# Substitutions in an antibody Fv against a DUF4258 protein

The target is a DUF4258 domain-containing protein from Bacillota.

Target sequence: MLFDIDDIRRALQEDNIQWSGHVLTRMQQREIKVKDVIKCVLSGEIIEYYSSDYPFPSCLIAGRCDNDKVLHVVCSLGEGNVWMITAYYPNTNEWLEDFKTRRR

Starting Fv, with heavy (HC) and light (LC) chains each numbered sequentially: VH: QVQLVQSGAEVKETGESLNISCKVSGNLYKRDSTSWVRQMPGNGLEWMGRIFILLGKSNYRPSFQGHVTISADKSTSTAYLQWRSLKASDTAMYYCARSDSGGNNNGADDPSLGIWGQGTMVTVSS VL: EIVMTQSPLTLPVTPGAPASISCRSSQSLIKYDGDNYLDWYLQKPGQSPQLLIYLASNRLSGVPDRFSGSGSGTDFTLKISRVEAEDVGVYYCMQDLQTHDFGQGTRLEIK

Folding the sequences together gives this model.
């Protein structure tokens, strides 16, 4: 039913990636580079699915960027494209120290 | 730069069908949504549903599901709100509104309803 | 559906006085990016609604700085530091976390 990380990576390999001005602005504000997002997707793992997101389902990927930091990337897969929704550095208020498990 | 122009006021009788339109001028992107919002006389705003015109995908508030149809014609960048059989309780002002795409990309990452049509008054007499 | 509750429903204000409108949601409006997906709209008499504030606290370009939004999670406030005659109308909060739900509206009146 839902896609997996290989589906996302395949779309990236085919240059079917979509960026919005909004996501790029948020990345700039958070000092996140495009290459860090790409590295996160290529080396990371899906840690949550948002199957009810519309118009296409989305997921949260956790992966490492430079300097041993963990990055969270939200993206959506639809019509053969990967749609970059947002990216941020997770914090320990909401996540355990692995940044992959939500605090309860 | 982006404008929403709605079709004119309608006076109808119960049981009649109706199709009202919302034409989007300017750039339209795949993740731009166009919503329909109802305002019954003397009442507040109710979000009815939306369509992503270029994708042809729509979704509805559950209370409106099955009572109206939201559709689009991507060649004319037009969204539609349709009734098969009008009821007196359909008397209302109907607005279309859309997300602000943020400019250069296919981004409807800000779902706020930043651009509104002028409204279409629909009056249904029994 | 997220229930959006505004108070007061009617707000008579003397010109030049401050105004404050409360909006409460039935669940948190914080999305996975940490932002609060709450908007404020004004519908002036006889007009279409217009967006004032997005993401709880960001003024849309052209909105006077006497308008400010604050709050997080489930409790949000719109403040007008000095009400002017042109501010008359109905104010709505709206959640846009996924779909949309409006509050019932607050009618601001000059007394």
């Amino acid at each position: 039913m839902l896609f997996d990380i290989d589906d996302i990576r395949r779309a990236l390999q085919e240059d079917n990636i979509q960026w919005s001005g909004h996501v790029l602005t948020r990345m700039q504000q958070r000092e996140i580079k495009v290459k860090d997002v790409i590295k996160c997707v290529l080396s990371g793992e899906i840690i949550e699915y948002y199957s009810s997101d519309y118009p296409f389902p989305s997921c949260l990927i956790a992966g490492r960027c430079d300097n041993d930091k963990v990055l969270h990337v939200v993206c959506s897969l639809g019509e053969g494209n990967v749609w970059m929704i947002t990216a941020y550095y997770p914090n320990t208020n909401e996540w355990l120290e692995d940044f992959k498990t939500r605090r309860r | 730069q982006v404008q929403l122009v709605q079709s004119g006021a309608e006076v109808k009788e119960t049981g009649e069908s109706l199709n009202i339109s919302c034409k989007v001028s300017g750039n339209l992107y795949k993740r731009d949504s166009t919503s329909w919002v109802r305002q019954m006389p003397g009442n507040g705003l109710e979000w009815m549903g939306r369509i992503f015109i270029l994708l042809g995908k729509s979704n509805y508030r559950p209370s409106f599901q099955g009572h109206v149809t939201i559709s689009a014609d991507k060649s004319t960048s037009t969204a539609y709100l349709q009734w098969r059989s009008l009821k007196a309780s359909d008397t209302a002002m109907y607005y279309c509104a859309r997300s602000d795409s943020g400019g250069n990309n296919n981004g409807a990452d800000d779902p706020s309803l930043g651009i509104w049509g002028q409204g279409t008054m629909v009056t249904v007499s029994s | 559906e997220i229930v959006m509750t505004q108070s007061p429903l009617t707000l008579p204000v003397t010109p030049g006085a401050p105004a404050s409108i409360s909006c409460r949601s039935s669940q948190s409006l914080i999305k996975y990016d940490g932002d609060n997906y709450l908007d404020w709209y004004l519908q002036k008499p006889g007009q279409s609604p217009q967006l004032l504030i997005y993401l709880a606290s960001n003024r849309l370009s052209g909105v006077p700085d006497r308008f400010s939004g604050s709050g997080s999670g489930t409790d949000f406030t719109l403040k007008i530091s000095r009400v002017e005659a042109e501010d008359v109308g109905v104010y709505y909060c709206m959640q846009d976390l996924q779909t949309h739900d409006f509050g019932q509206g607050t009618r601001l009146e000059i007394k």

All structures and binding changes described here are computed predictions, not laboratory measurements.

## Step 1: HC Lys57Leu, HC Ser101Gln and LC Tyr32Met

HC Lys57, in CDR-H2, lies against target Tyr54 and Pro55 and hydrogen-bonds to the Pro55 backbone. The backbone of HC Ser101, in CDR-H3, bonds to target His22. LC Tyr32, in CDR-L1, rests on target Tyr50, Val74 and Thr86, with hydrogen bonds to Asp53 and, through its backbone, Tyr88.

Evaluated together for their effect on binding, the substitutions are predicted to be strongly unfavorable. The variant has no reliably modelled binding position, so its contacts cannot be read. Disturbing three loops at once may remove too much support. The starting design remains the running best.

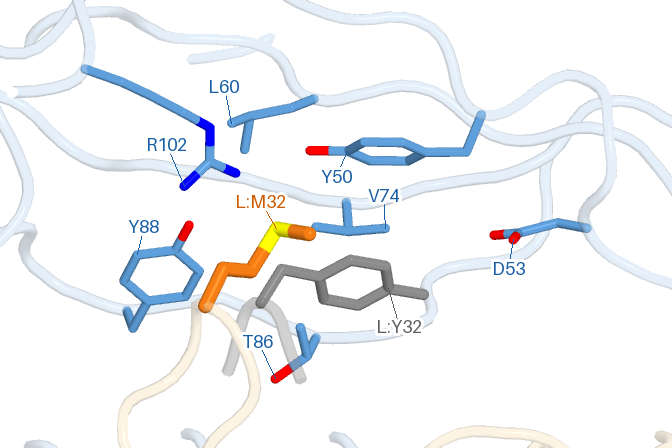
LC Tyr32Met near target Tyr50, Asp53, Val74, Thr86 and Tyr88, with the old side chain gray, the new one orange and target residues blue. Here and below, any dashes link polar atoms that lie close in one sampled model; the text counts only contacts that most of the models share.

## Step 2: HC Lys57Trp and LC Gln98His

HC Lys57 again starts against target Tyr54 and Pro55, while LC Gln98, in CDR-L3, only grazes target Ser52.

The expectation is that this pair weakens binding, and it is dropped. HC Trp57 meets target Pro55 and Phe56 but leaves Tyr54, and LC His98 merely brushes target Asp53. The backbone of HC Ser58 also loses its hydrogen bond to target Tyr54. Despite some new contacts elsewhere, the bulky indole may loosen the hold on that tyrosine.

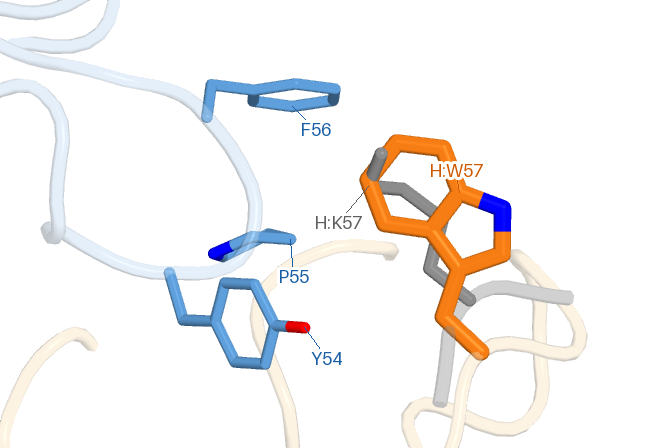
HC Lys57Trp beside target Tyr54, Pro55 and Phe56.

## Step 3: HC Asn105Trp, Gly107Gln and Asp110Asn

All three positions lie in CDR-H3. Asn105 rests against target Ser20, Gly107 grazes the same serine, and Asp110 is just within reach of target His22.

Relative to the running best, the set is likely to be about neutral for binding, and it is not kept. HC Trp105 and Asn110 make no lasting target contact, while HC Gln107 forms a main-chain hydrogen bond with target Gly21. Small gains and losses may cancel.

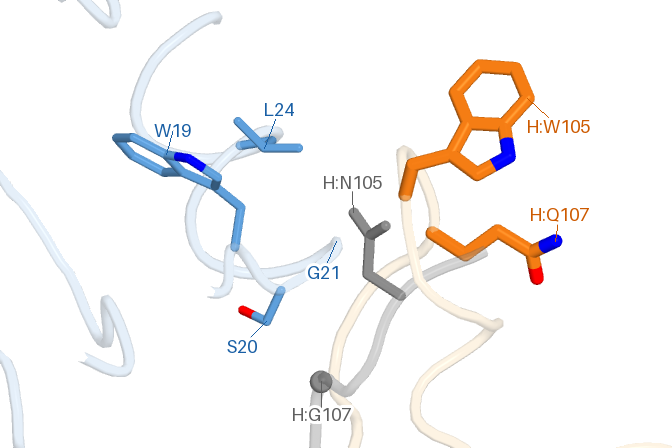
HC Asn105Trp and Gly107Gln with target Trp19, Ser20, Gly21 and Leu24.

## Step 4: HC Asp109Leu and LC Asp33Phe

HC Asp109 has only glancing contact with target Ser20, His22, Met84 and Ile85. LC Asp33 sits against target Thr86.

Swapped into the running best, the pair barely alters predicted binding and is set aside. HC Leu109 reaches target Arg26, LC Phe33 lies against target Tyr88 and Glu94, and LC Lys31 gains a salt bridge to target Asp53. However, LC Tyr32 loses its contact with target Thr86 and its backbone bond to Tyr88. The larger side chains seem only to trade one set of interactions for another.

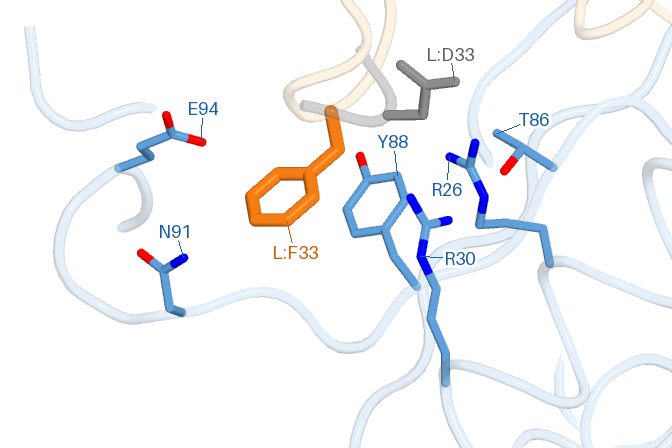
LC Asp33Phe among target residues including Thr86, Tyr88 and Glu94.

## Step 5: HC Arg31Met and Phe52Tyr

HC Arg31, in CDR-H1, leans on target Trp83. HC Phe52, in CDR-H2, covers target Tyr54 and Pro55.

For this variant, predicted affinity rises, and it becomes the running best. HC Met31 keeps target Trp83 and adds Pro55 and Phe56, whereas HC Tyr52 has the same partners as before. A flexible, uncharged methionine plausibly suits this ring-rich surface better than arginine, although its effect is not isolated. The hydrogen bonds from HC Lys57 to target Pro55 and from LC Tyr32 to target Asp53 disappear, suggesting that neither is essential.

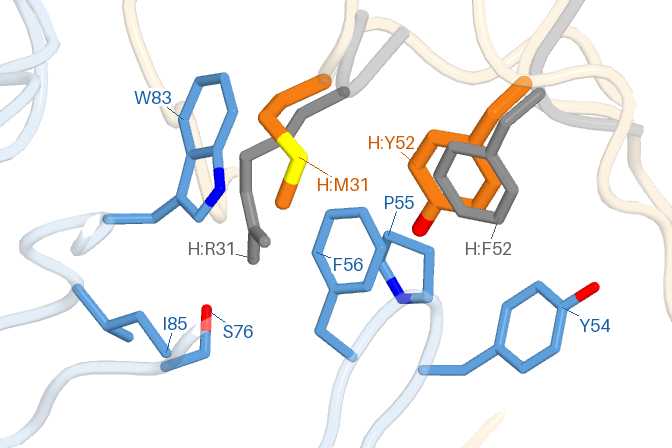
HC Arg31Met and Phe52Tyr with target Tyr54, Pro55, Phe56 and Trp83.

## Step 6: HC Lys30Pro, Leu55Phe and Asp110Glu

HC Lys30 forms a salt bridge with target Glu79 and touches Trp83. HC Leu55 contacts target Pro55 and Phe56, and HC Asp110 now lies against target His22.

The predicted effect on binding is favorable, and all three substitutions enter the running best. HC Pro30 gives up the salt bridge but keeps target Trp83. HC Phe55 extends its reach to target Glu79 and Trp83, while HC Glu110 only skims target His22. The unchanged HC Tyr29 now settles against target Trp19, Ser20 and Trp83. Proline restricts the backbone and may shape CDR-H1 to present that tyrosine.

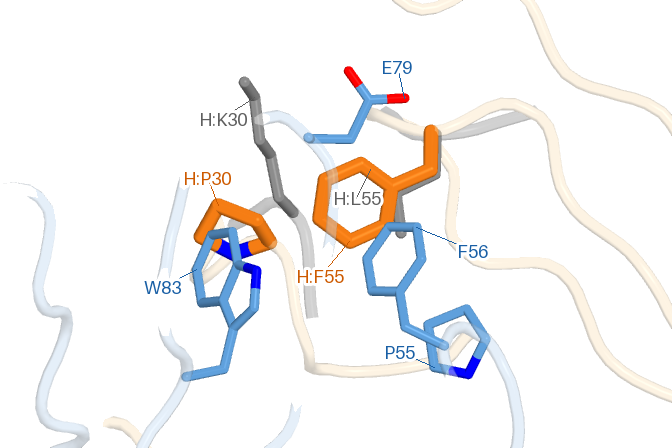
HC Leu55Phe and Lys30Pro with target Pro55, Phe56, Glu79 and Trp83.

## Step 7: HC Tyr52Phe and Phe55Leu

These substitutions restore two starting residues. HC Tyr52 covers target Tyr54 and Pro55, and HC Phe55 spans target Pro55, Phe56, Glu79 and Trp83.

The pair is expected to leave binding essentially unchanged, so the running best stands. HC Phe52 keeps the same partners, while HC Leu55 retains only target Pro55 and Phe56. Unless the two effects offset each other, neither the hydroxyl nor the longer reach matters much. The earlier gains therefore probably owe more to the accompanying substitutions, such as HC Met31 and Pro30.

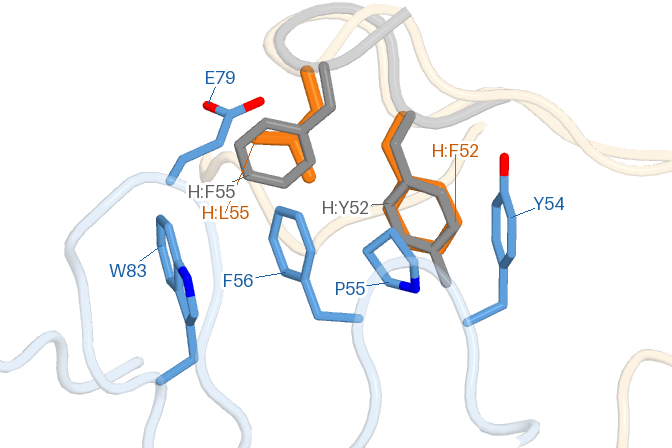
HC Phe55Leu and Tyr52Phe with target Tyr54, Pro55, Phe56, Glu79 and Trp83.

## Step 8: HC Glu110Val and LC Tyr32Arg

HC Glu110 has marginal contact with target His22. LC Tyr32 rests on target Tyr50, Val74 and Thr86, and its backbone bonds to Tyr88.

Compared with the running best, the pair is likely neutral for binding and is not carried forward. HC Val110 has no persistent partner. LC Arg32 keeps target Tyr50 and forms a salt bridge with Asp53, which may compensate for the lost ring contacts.

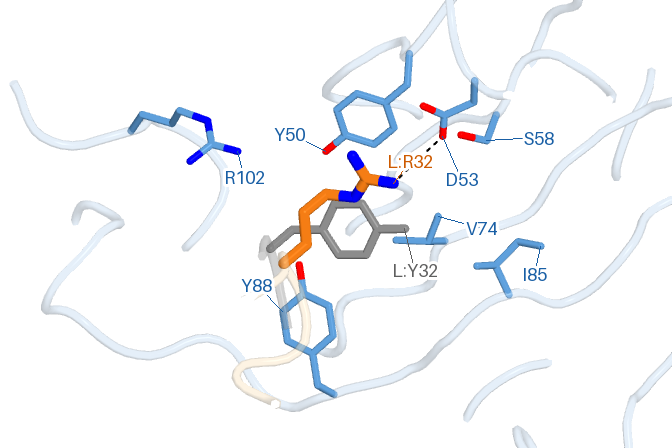
LC Tyr32Arg near target Tyr50, Asp53, Val74 and Tyr88.

## Step 9: HC Phe55Val, Asp100Ser and Asn106Gln

HC Phe55 contacts target Pro55, Phe56, Glu79 and Trp83. In the running best, neither HC Asp100 nor Asn106 consistently touches the target.

Introducing these substitutions severely impairs predicted binding, and they are discarded. HC Val55 reaches only target Phe56, and the new CDR-H3 residues remain out of contact. HC Tyr29 loses target Trp19 and Trp83, and HC Ser101 loses its main-chain bond to target His22. Valine may be too short for this patch, but the other substitutions could also reshape CDR-H3.

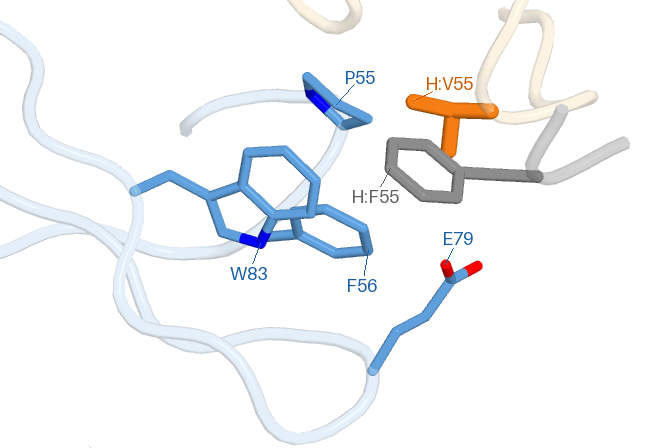
HC Phe55Val with target Pro55, Phe56, Glu79 and Trp83.

## Step 10: HC Phe55Trp and Ser101Leu

HC Phe55 occupies the patch around target Phe56 and Trp83, while HC Ser101 makes main-chain hydrogen bonds with target Gly21 and His22.

Predicted affinity for this variant falls sharply, leaving the running best in place. HC Trp55 keeps all of phenylalanine's partners, and HC Leu101 preserves the main-chain bonds while adding contact with target His22. The contacts do not explain the loss. Crowding by the indole or a nonpolar leucine in polar surroundings could contribute.

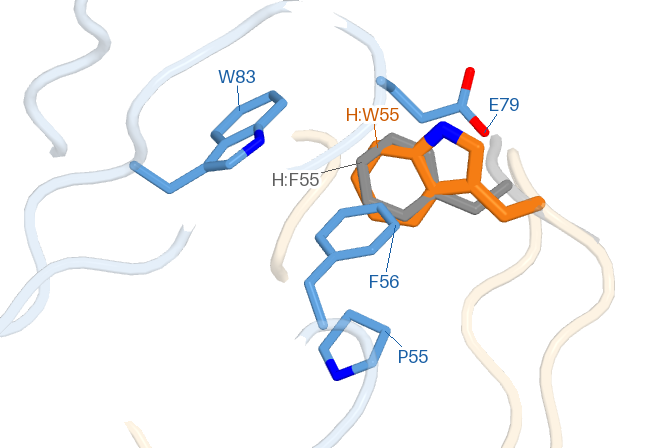
HC Phe55Trp with target Pro55, Phe56, Glu79 and Trp83.

## Step 11: HC Tyr29Phe and Ser101Asn

HC Tyr29 lies against target Trp19, Ser20 and Trp83. HC Ser101 pairs its backbone with target Gly21 and His22.

The predicted effect of this pair on binding is unfavorable, and neither substitution is kept. HC Phe29 has the same partners as tyrosine, and HC Asn101 retains the backbone pairing and also touches target Ser20. Again the contacts offer no clear cause, and the missing hydroxyl cannot be separated from the change at HC position 101.

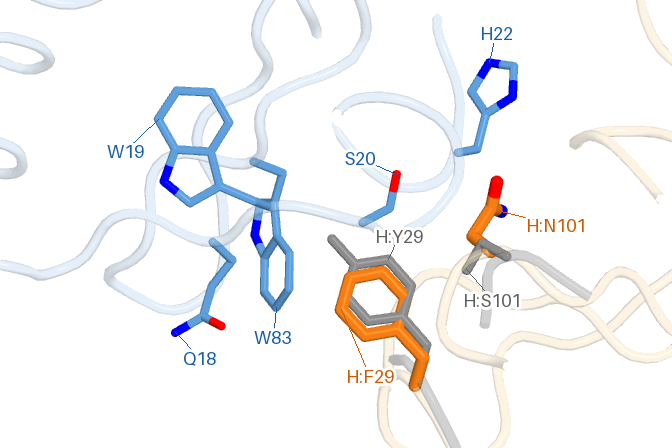
HC Ser101Asn and Tyr29Phe near target Trp19, Ser20, His22 and Trp83.

## Step 12: HC Phe55Asn, HC Asp109His and LC Asp33Glu

HC Phe55 spans target Pro55, Phe56, Glu79 and Trp83, and HC Asp109 grazes target His22 and Arg26. LC Asp33 now forms a salt bridge with target Arg30 and touches Tyr88.

The expectation is that these substitutions greatly weaken binding, and they are dropped. The Fv shifts on the target. HC Asn55 only skims its patch, HC His109 brushes target Ser20, and HC Tyr29 loses its partners. LC Glu33 contacts target Tyr88 and Trp95 and pairs with Arg102, but sits close to the like-charged Glu94. A small polar residue on a hydrophobic surface and charge repulsion are both plausible causes.

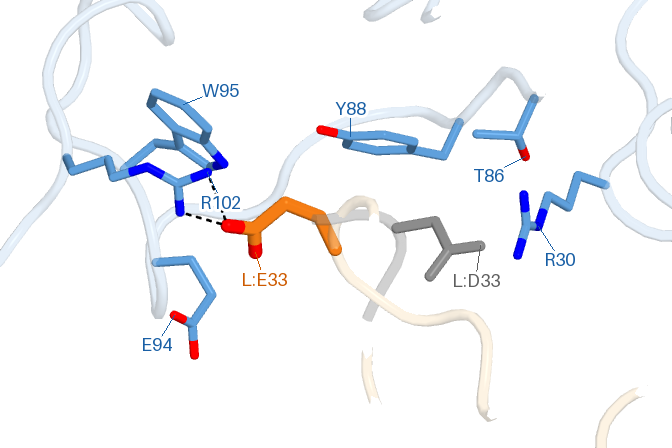
LC Asp33Glu among target Arg30, Tyr88, Glu94, Trp95 and Arg102.

## Step 13: LC Ile30Met and Leu55Val

LC Ile30, in CDR-L1, has no stable target contact. LC Leu55, in CDR-L2, just reaches target Arg26.

Relative to the running best, the pair is likely detrimental to binding and is not retained. LC Met30 grazes target Glu94, and LC Val55 is out of contact. HC Ser101 loses its main-chain bonds to target Gly21 and His22, which suggests an indirect effect on the position of CDR-H3.

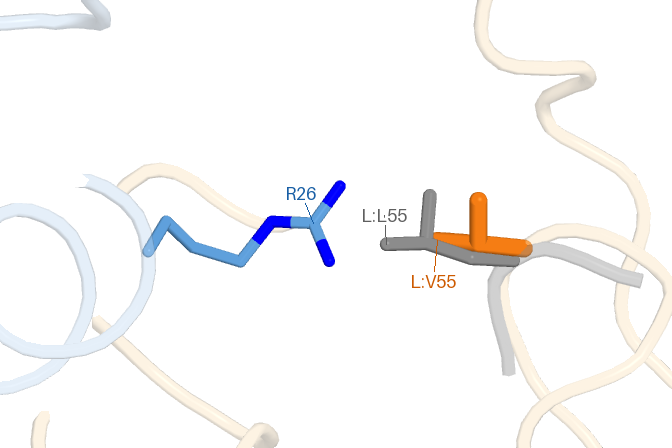
LC Leu55Val near target Arg26.

## Step 14: HC Ser101Gln and Gly103Gln

HC Ser101 bonds through its main chain to target Gly21 and His22, while HC Gly103 has no regular partner.

Swapped into the running best, the pair boosts predicted binding and is carried forward. HC Gln101 keeps the main-chain bonds, lies against target Ser20 and His22, and adds a hydrogen bond to Ser20. HC Gln103 only brushes target Gly21, but the backbones of HC Gly102 and Asn104 now bond to that glycine.

Glutamine at 101 may combine reach and polarity in a way that leucine and asparagine do not, while replacing Gly103 may steady the loop. Since HC Ser101Gln also appears in step 1, the loss there probably reflects its companions or the earlier background.

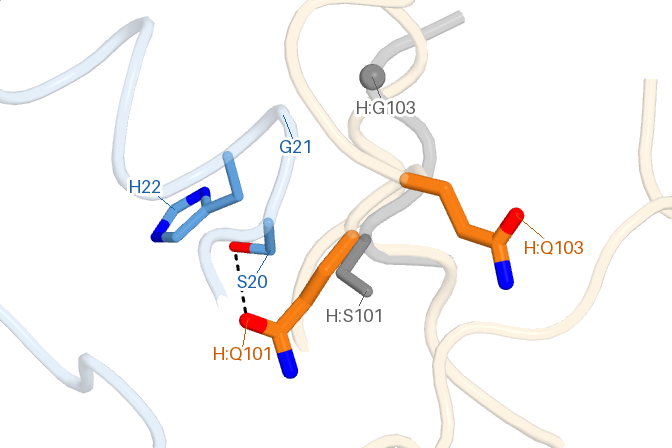
HC Ser101Gln and Gly103Gln with target Ser20, Gly21 and His22.

## The final design

The step 14 variant is the overall best, with a confidently modelled interface and far better predicted binding than the start. It carries HC Lys30Pro, Arg31Met, Phe52Tyr, Leu55Phe, Ser101Gln, Gly103Gln and Asp110Glu, with the LC unchanged.

Final sequence: VH: QVQLVQSGAEVKETGESLNISCKVSGNLYPMDSTSWVRQMPGNGLEWMGRIYILFGKSNYRPSFQGHVTISADKSTSTAYLQWRSLKASDTAMYYCARSDQGQNNNGADEPSLGIWGQGTMVTVSS VL: EIVMTQSPLTLPVTPGAPASISCRSSQSLIKYDGDNYLDWYLQKPGQSPQLLIYLASNRLSGVPDRFSGSGSGTDFTLKISRVEAEDVGVYYCMQDLQTHDFGQGTRLEIK

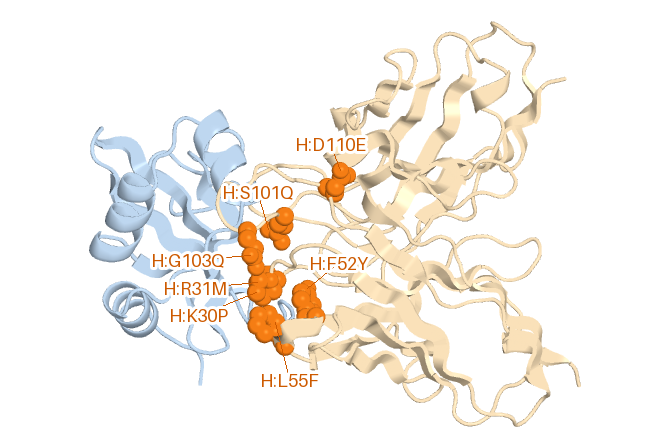
The whole final complex, with the target pale blue, the binder pale orange and side chains that differ from the start as orange spheres.

## What the predictions favor

On target Tyr54, Pro55, Phe56 and Trp83, the predictions favor nonpolar coverage: proline at HC 30, methionine at HC 31, tyrosine or phenylalanine at HC 52, and phenylalanine or leucine at HC 55. HC Tyr29 links this patch to target Trp19 and Ser20, while HC Lys57, Ser58 and Asn59 hold target Tyr54.

From target Trp19 to His22, they favor main-chain hydrogen bonds from HC 101, 102 and 104, with glutamines at HC 101 and 103. HC Asp109 adds a hydrogen bond to target His22, whereas HC 110 appears tolerant. Beside target Tyr50 and Asp53, LC 32 accommodates tyrosine or arginine, and LC Asp35 pairs with target Arg26.

They argue against valine, asparagine or tryptophan at HC 55, leucine or tryptophan at HC 57, leucine or asparagine at HC 101, and an acidic side chain close to target Glu94. Each of these appears only alongside other substitutions, so the cautions are provisional. Even peripheral changes are best avoided if they pull CDR-H3 away from target Gly21 and His22.